# Varying a minibinder against an MPN domain protein

The target is an MPN domain-containing protein from unclassified Candidatus Omnitrophota.

Target sequence: MLRIPRALYDEIITHCRSRYPKEACGILAGQGELVTRVYPMTNTEDSPIGYAMDPREQLHLEKTMRAQGERLVGIYHSHTASDAYPSSVDVGLAISPEVSYVLISLKDRQRPDFNSYRIDGPRVAPEPHAVE

Starting binder: SKEEEKKEKRNFEFLKKARNALMKVKTEEEGKKAIKDVSKEVGISEKIANKIIPKFVETAKEFEGEVEGGNLMSPLGVVNFLAANFHLLDLQ

Predicted structure:
Amino acid sequence: MLRIPRALYDEIITHCRSRYPKEACGILAGQGELVTRVYPMTNTEDSPIGYAMDPREQLHLEKTMRAQGERLVGIYHSHTASDAYPSSVDVGLAISPEVSYVLISLKDRQRPDFNSYRIDGPRVAPEPHAVE
Amino acid sequence: SKEEEKKEKRNFEFLKKARNALMKVKTEEEGKKAIKDVSKEVGISEKIANKIIPKFVETAKEFEGEVEGGNLMSPLGVVNFLAANFHLLDLQ
Repeated sequence: MLRIPRALYDEIITHCRSRYPKEACGILAGQGELVTRVYPMTNTEDSPIGYAMDPREQLHLEKTMRAQGERLVGIYHSHTASDAYPSSVDVGLAISPEVSYVLISLKDRQRPDFNSYRIDGPRVAPEPHAVE
Repeated sequence: SKEEEKKEKRNFEFLKKARNALMKVKTEEEGKKAIKDVSKEVGISEKIANKIIPKFVETAKEFEGEVEGGNLMSPLGVVNFLAANFHLLDLQ
């Protein structure tokens, strides 16, 4: 079960809203299933399906996480016109089954949907989450 | 259209296979070979592959010596590279 402190949940939502009508993306860092830090990332891709980061920015983030003793817990991105569910391309770009894939839907900007998934090959499984 | 649907399936297979291959390579030359081999397997033209390879080389240089375990790029680095260059798959 993905565990997210309320303040970090709010940070994710604020970031996604601030990017509307473009997709937002970012990294969820922490330990195991507990998110302890949100890293909003610059999405350089204008595709409706995802994110692309500058490689130097992404490498810097990975160095920062390593220096802080943080692990990659999850990745999030927003959909501006579709449901909070991974696309076929999101599935094709999944890193590993141990990573949480968080989708935020802004179809209703006043009431964003927030869903988490585990992706193992072609299989997409809903992951429960708790906002604490 | 049927042609757009076929292209999308080709592109999905490329992303999946390239992701799996590139996460395991330890050298730039292995990575270039993986891109060529996956491209040929799924029907990505040599012209398109030759546009992807320089972008891979540029990206891989940023990771040189920075990845634990001796792999050329981190898993996140591989995925980000593929996402950033996805548009090249649709070129003619």

All structures and binding effects described here come from computation, not from measurement.

## 1. A83R

The first variant makes the edit A83R in the binder's fourth helix, and the predicted effect is strongly positive. The original alanine only grazes target residues Y51, A52 and L93. Arginine reaches much farther, lying against Y51 and L93, hydrogen bonding to Y51 and forming a salt bridge with the target's D90. Elsewhere, binder L15 gains a contact with target V89.

Arginine seems to suit this site because it combines a long hydrocarbon stem, which can cover nonpolar surface, with a positive tip that can pair with a carboxylate. This variant becomes the baseline, the design on which further edits are made and judged.

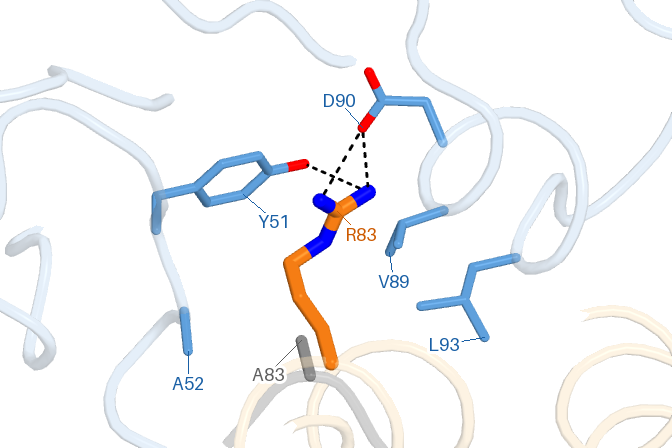
The A83R edit beside target Y51, V89, D90 and L93, with the old side chain in gray, the new one in orange and target residues in blue. The close-ups each come from a single predicted structure, whose polar contacts are dashed; the text goes by what most predictions agree on, which may be fewer bonds.

## 2. E62I

E62I, in the binder's third helix, is computed to be favorable. The glutamate rests against target R56 and forms a salt bridge with it. Isoleucine gives up that charge pair but still touches R56, and it adds a contact with target P55. Binder N80 also picks up a hydrogen bond to target Q58.

An exposed salt bridge is often worth little, since water already solvates both partners well. Covering the proline ring and the arginine stem with a nonpolar side chain is plausibly the better trade. E62I joins A83R in the baseline.

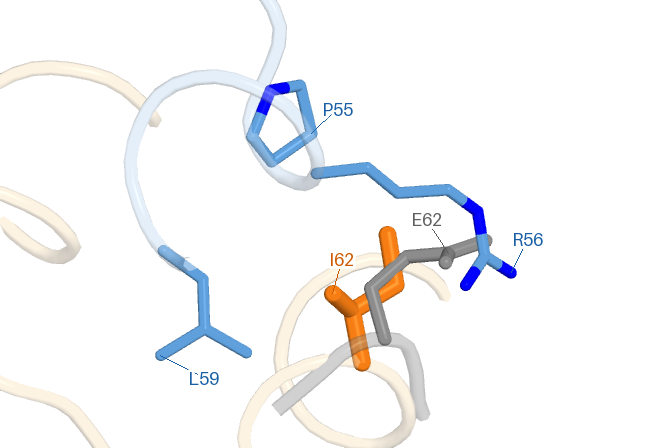
Binder edit E62I, shown with target P55, R56 and L59.

## 3. I62N

At the same binder position, I62N has a negative predicted effect. Asparagine touches target P55 and R56 just as isoleucine does, and binder T59 even gains a contact with P55, so lost contacts do not explain the drop.

The likely difference is chemical: a polar amide is a poorer partner for a proline ring than a branched hydrocarbon is. That reading also fits isoleucine's advantage over glutamate. The baseline keeps I62.

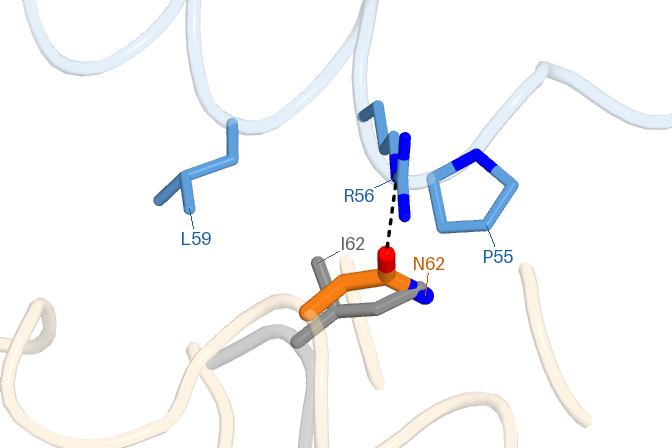
The I62N edit next to target P55, R56 and L59.

## 4. R19K

R19K, in the binder's first helix, is predicted to be tolerated, with no real change from the baseline. Arginine hydrogen bonds to the backbone of target G92 and A94 and leans on L93, and lysine does the same. Both offer a flexible stem ending in a hydrogen bond donor, which appears to be enough here.

Meanwhile, binder N80 trades its hydrogen bond with target Q58 for one with the backbone of target M53. The baseline stays as it is.

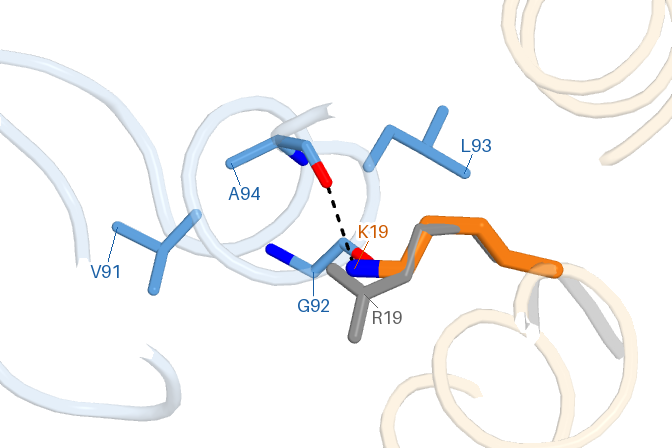
The R19K edit with target V91, G92, L93 and A94.

## 5. L76M

The edit L76M, in the binder's fourth helix, is computed to be neutral. Leucine nestles among target I27, Q58, E62 and I95, and methionine meets the same residues. The site seems to accept either of these similarly sized hydrophobic side chains.

Binder M23 loses touch with target I95, and binder E68 no longer rests against target R66, without an evident net cost. L76 remains in the baseline.

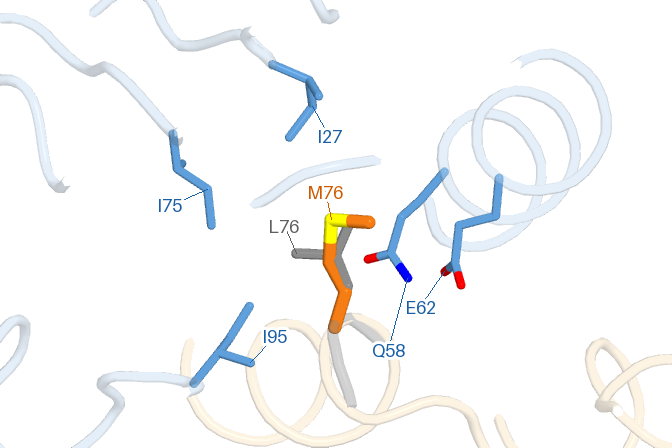
The L76M edit among target I27, Q58, E62, I75 and I95.

## 6. R83F

R83F puts an aromatic ring on the binder's fourth helix and is predicted to be severely damaging. Phenylalanine fills the space, touching target Y51, V89, D90 and L93, but it makes neither arginine's hydrogen bond to Y51 nor its salt bridge with D90. The contact between binder M23 and target I95 also disappears, while binder N80 gains a hydrogen bond to the backbone of target M53.

Bulk alone is apparently not enough. A nonpolar ring beside D90 may screen the carboxylate from water while offering it no partner. The baseline retains R83.

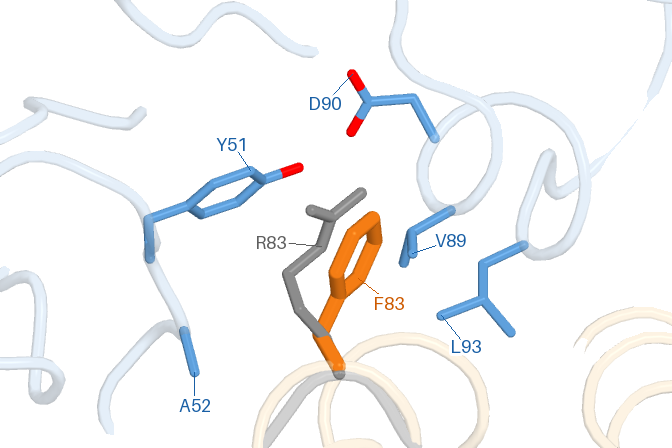
The R83F edit alongside target Y51, V89, D90 and L93.

## 7. E68K

Reversing a charge in a binder loop with E68K has a neutral predicted effect. In the baseline, the glutamate lies against target R66 and forms a salt bridge with it. Lysine keeps the contact and loses the bridge, and binder N80 gains a hydrogen bond to the backbone of target M53.

Placing like charges together might be expected to hurt. That it does not suggests this pair contributes little, perhaps because flexible side chains can turn their tips toward water. The edit is not carried forward.

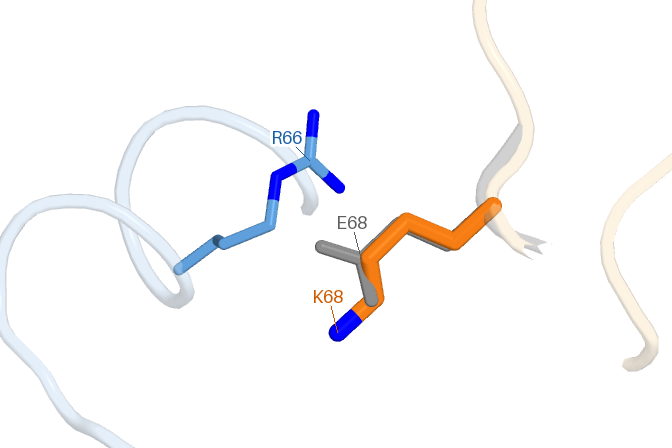
The E68K edit near target R66.

## 8. E68D

E68D shortens the same loop residue and is computed to make no appreciable difference. Aspartate preserves the salt bridge with target R66 but loses glutamate's snug contact with it. Binder N80 switches its hydrogen bond from target Q58 to the backbone of target M53.

Taken with E68K, this suggests that either the charge pair or the close contact can go at little cost. The baseline keeps E68.

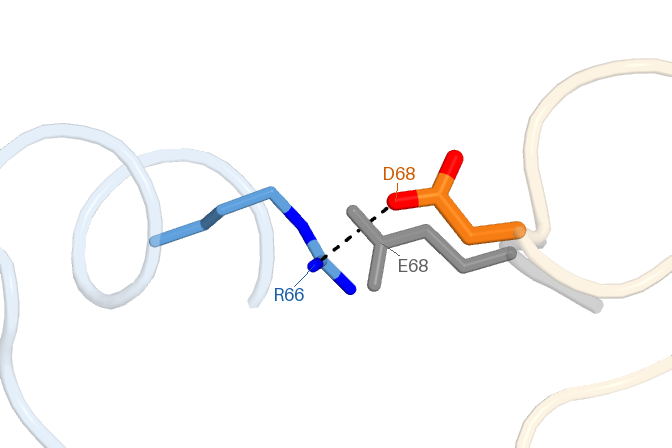
The E68D edit and target R66.

## 9. S74T

S74T, in the binder loop leading into the fourth helix, is predicted to be tolerated without bringing a gain. Serine hydrogen bonds to the target's E62. Threonine keeps that bond and, with its extra methyl group, also presses against the glutamate. Binder N80 again exchanges target Q58 for the M53 backbone as its hydrogen bond partner.

The hydroxyl group common to both residues probably does the useful work. S74 stays.

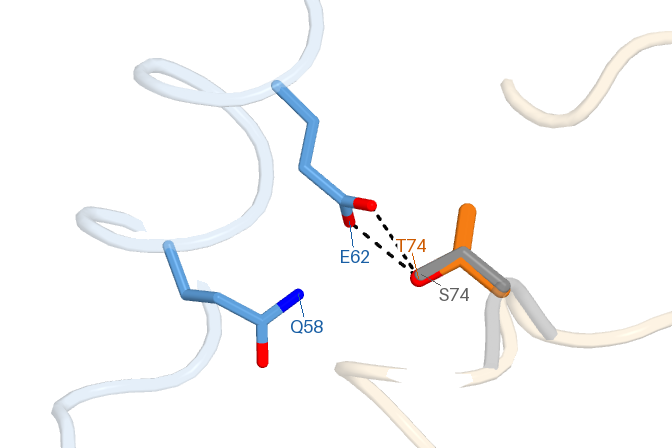
The S74T edit with target Q58 and E62.

## 10. L15I and K16R

This variant combines L15I and K16R in the binder's first helix, and their joint predicted effect is neutral. Leucine 15 touches target V89 and L93, and isoleucine keeps those contacts while adding G92. Position 16 only skims target G92, whether it holds lysine or arginine. Binder N80 gains its hydrogen bond to the backbone of target M53.

Each edit preserves the character of its side chain, which is consistent with so little changing. Neither enters the baseline.

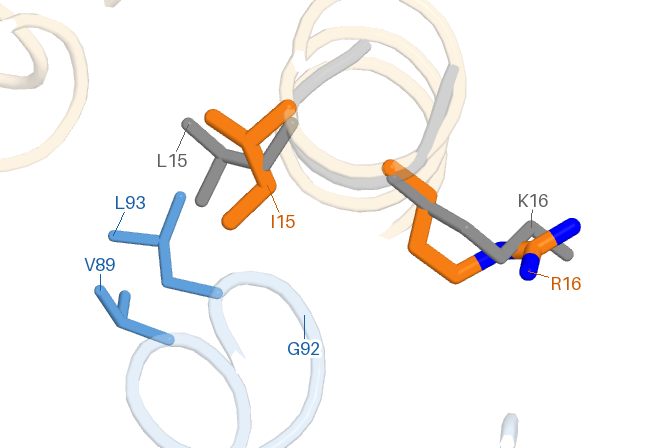
The L15I and K16R edits beside target V89, G92 and L93.

## 11. R83W

Back in the binder's fourth helix, R83W is computed to be strongly unfavorable. Tryptophan spreads over target Y51, V89, D90 and L93 and, like arginine, hydrogen bonds to Y51. Binder N80 also gains the bond to the backbone of target M53. What is missing is the salt bridge with D90.

Alanine, phenylalanine and tryptophan all lack a positive charge, and all fall far behind arginine. Since keeping a hydrogen bond to Y51 does not rescue tryptophan, the charge pair is the likeliest source of arginine's advantage, although rigid rings may also fit less well. R83 remains.

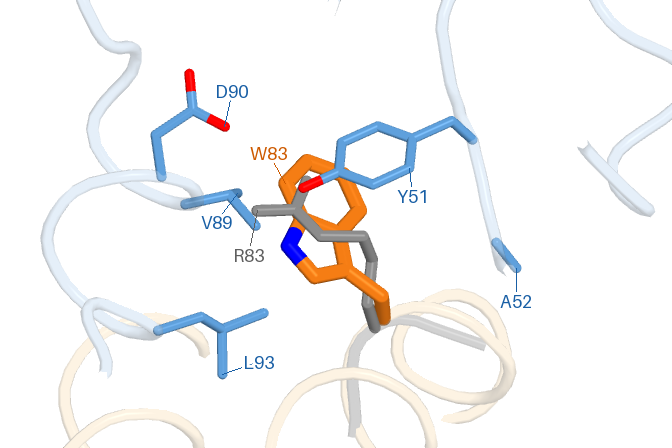
The R83W edit with target Y51, V89, D90 and L93.

## 12. K16E

K16E reverses a charge on the binder's first helix, and predicted binding is essentially unchanged. Lysine and glutamate both make only glancing contact with target G92, so position 16 seems too peripheral for its charge to matter. The baseline keeps K16.

Binder N80 once more gains a hydrogen bond to the backbone of target M53. This bond appears with many unrelated edits, so it probably reflects small differences between modelled structures.

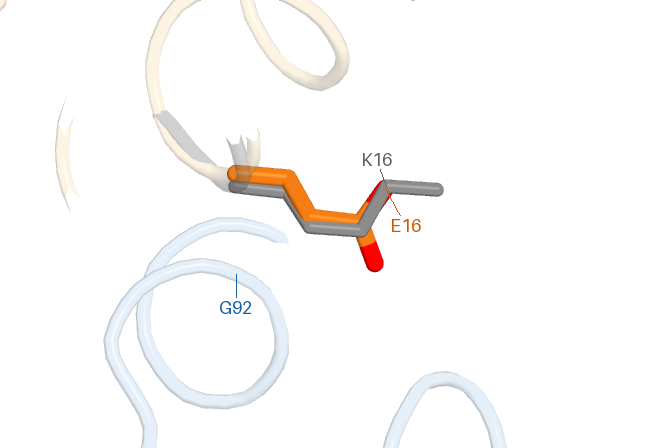
The K16E edit near target G92.

## 13. R19K and G77A

Pairing R19K in the binder's first helix with G77A in its fourth is computed to be neutral. Lysine again reproduces arginine's hydrogen bonds to the backbone of target G92 and A94, along with its contact with L93. At position 77, alanine, like glycine, scarcely reaches target Q58 and E62. Binder F63 gains a contact with target P55.

Alanine generally stabilizes a helix better than glycine does, but no benefit shows in this pair. Both edits are set aside.

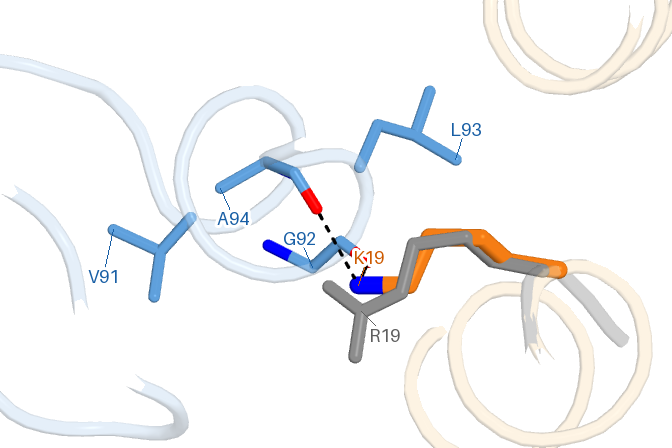
The R19K edit of this variant, with target V91, G92, L93 and A94.

## 14. R19K and F86R

Pairing R19K in the binder's first helix with F86R in its fourth is predicted to be advantageous. Lysine 19 maintains the same interactions with target G92, L93 and A94. At position 86, phenylalanine simply rests on target V89, whereas arginine keeps that contact and adds a salt bridge with target E45. The neighboring binder residue, H87, also gains a hydrogen bond to E45.

R19K alone is neutral on this same baseline, so the gain most likely comes from F86R, though that edit is not tested by itself. As at position 83, arginine appears to cover nonpolar surface with its stem while its tip finds an acidic partner. Both edits enter the baseline.

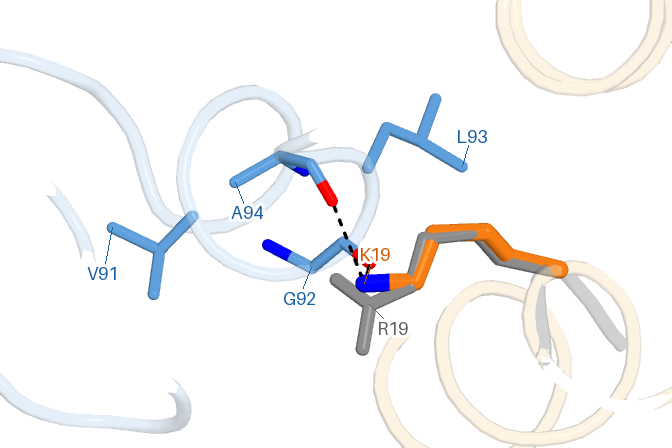
The R19K edit of this variant, beside target V91, G92, L93 and A94.

## 15. E66Q

For E66Q, in the loop after the binder's third helix, the predicted effect is neutral. Glutamate touches target L59 and forms a salt bridge with target K63. Glutamine stays against L59, lies along K63 and replaces the bridge with a hydrogen bond.

An uncharged polar group seems to serve K63 about as well as a charged one. The baseline retains E66.

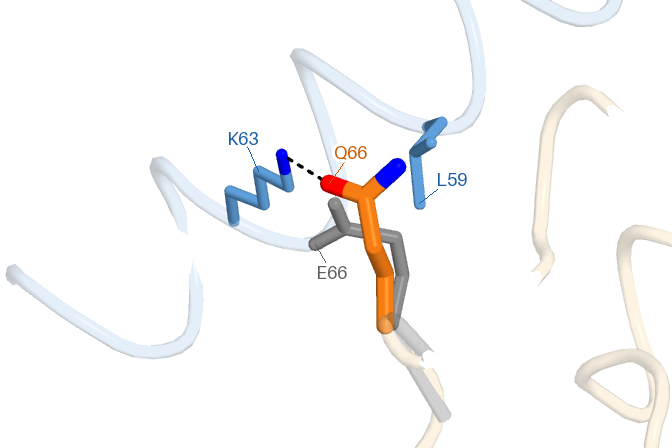
The E66Q edit with target L59 and K63.

## 16. F63L

F63L, in the binder's third helix, is predicted to be tolerated, leaving the design level with the baseline. Phenylalanine sits against target L59, and leucine holds that contact while also reaching target P55. A hydrophobic side chain appears sufficient here, with or without an aromatic ring. F63 is kept.

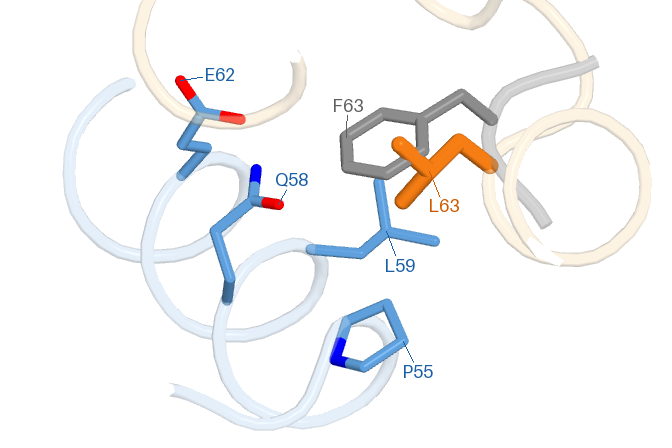
The F63L edit among target P55, Q58, L59 and E62.

## The best design and what the target favors

The best design is variant 14, which carries R19K, E62I, A83R and F86R. Its predicted binding is far more favorable than that of the starting binder, and its interface is modelled with confidence.

Final binder: SKEEEKKEKRNFEFLKKAKNALMKVKTEEEGKKAIKDVSKEVGISEKIANKIIPKFVETAKIFEGEVEGGNLMSPLGVVNFLRANRHLLDLQ

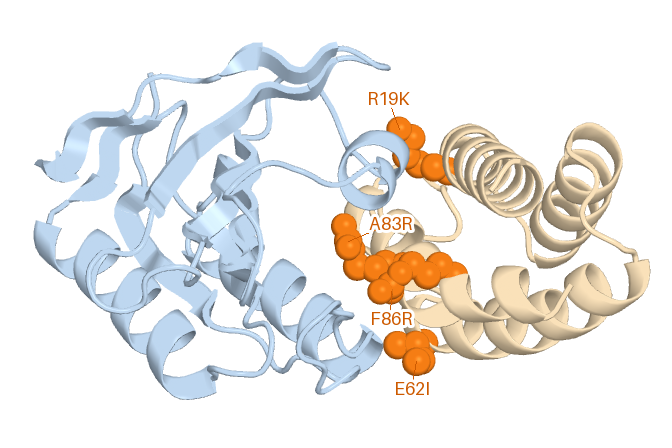
The whole final complex, with the target in pale blue, the binder in pale orange and the side chains that differ from the start as orange spheres.

Above all, the predictions favor long, positively charged side chains where the binder's fourth helix meets acidic target residues. Arginine at binder position 83, engaging target D90 and Y51, has the largest effect. Arginine at 86 appears to add to it by reaching target E45. On the third helix, the preference is for a nonpolar residue at binder position 62, against target P55 and R56.

Hydrophobic contacts form much of the remaining modelled interface. Binder L15, V79 and L82 gather around target L93, binder L76 sits against target I27 and I95, and binder F63 covers target L59. Similar hydrophobic residues are tolerated where tried, at 15, 63 and 76. Among the binder's polar positions, 19 can use lysine or arginine to bond to the target backbone, and 74 can use serine or threonine to reach the target's E62.

The predictions argue against alanine or aromatic rings at binder position 83 and against the polar residues tried at 62, while changing the charge at 16, 66 or 68 makes little difference. Touching more of the target is not enough: the favored side chains are those whose chemistry matches the surface they cover.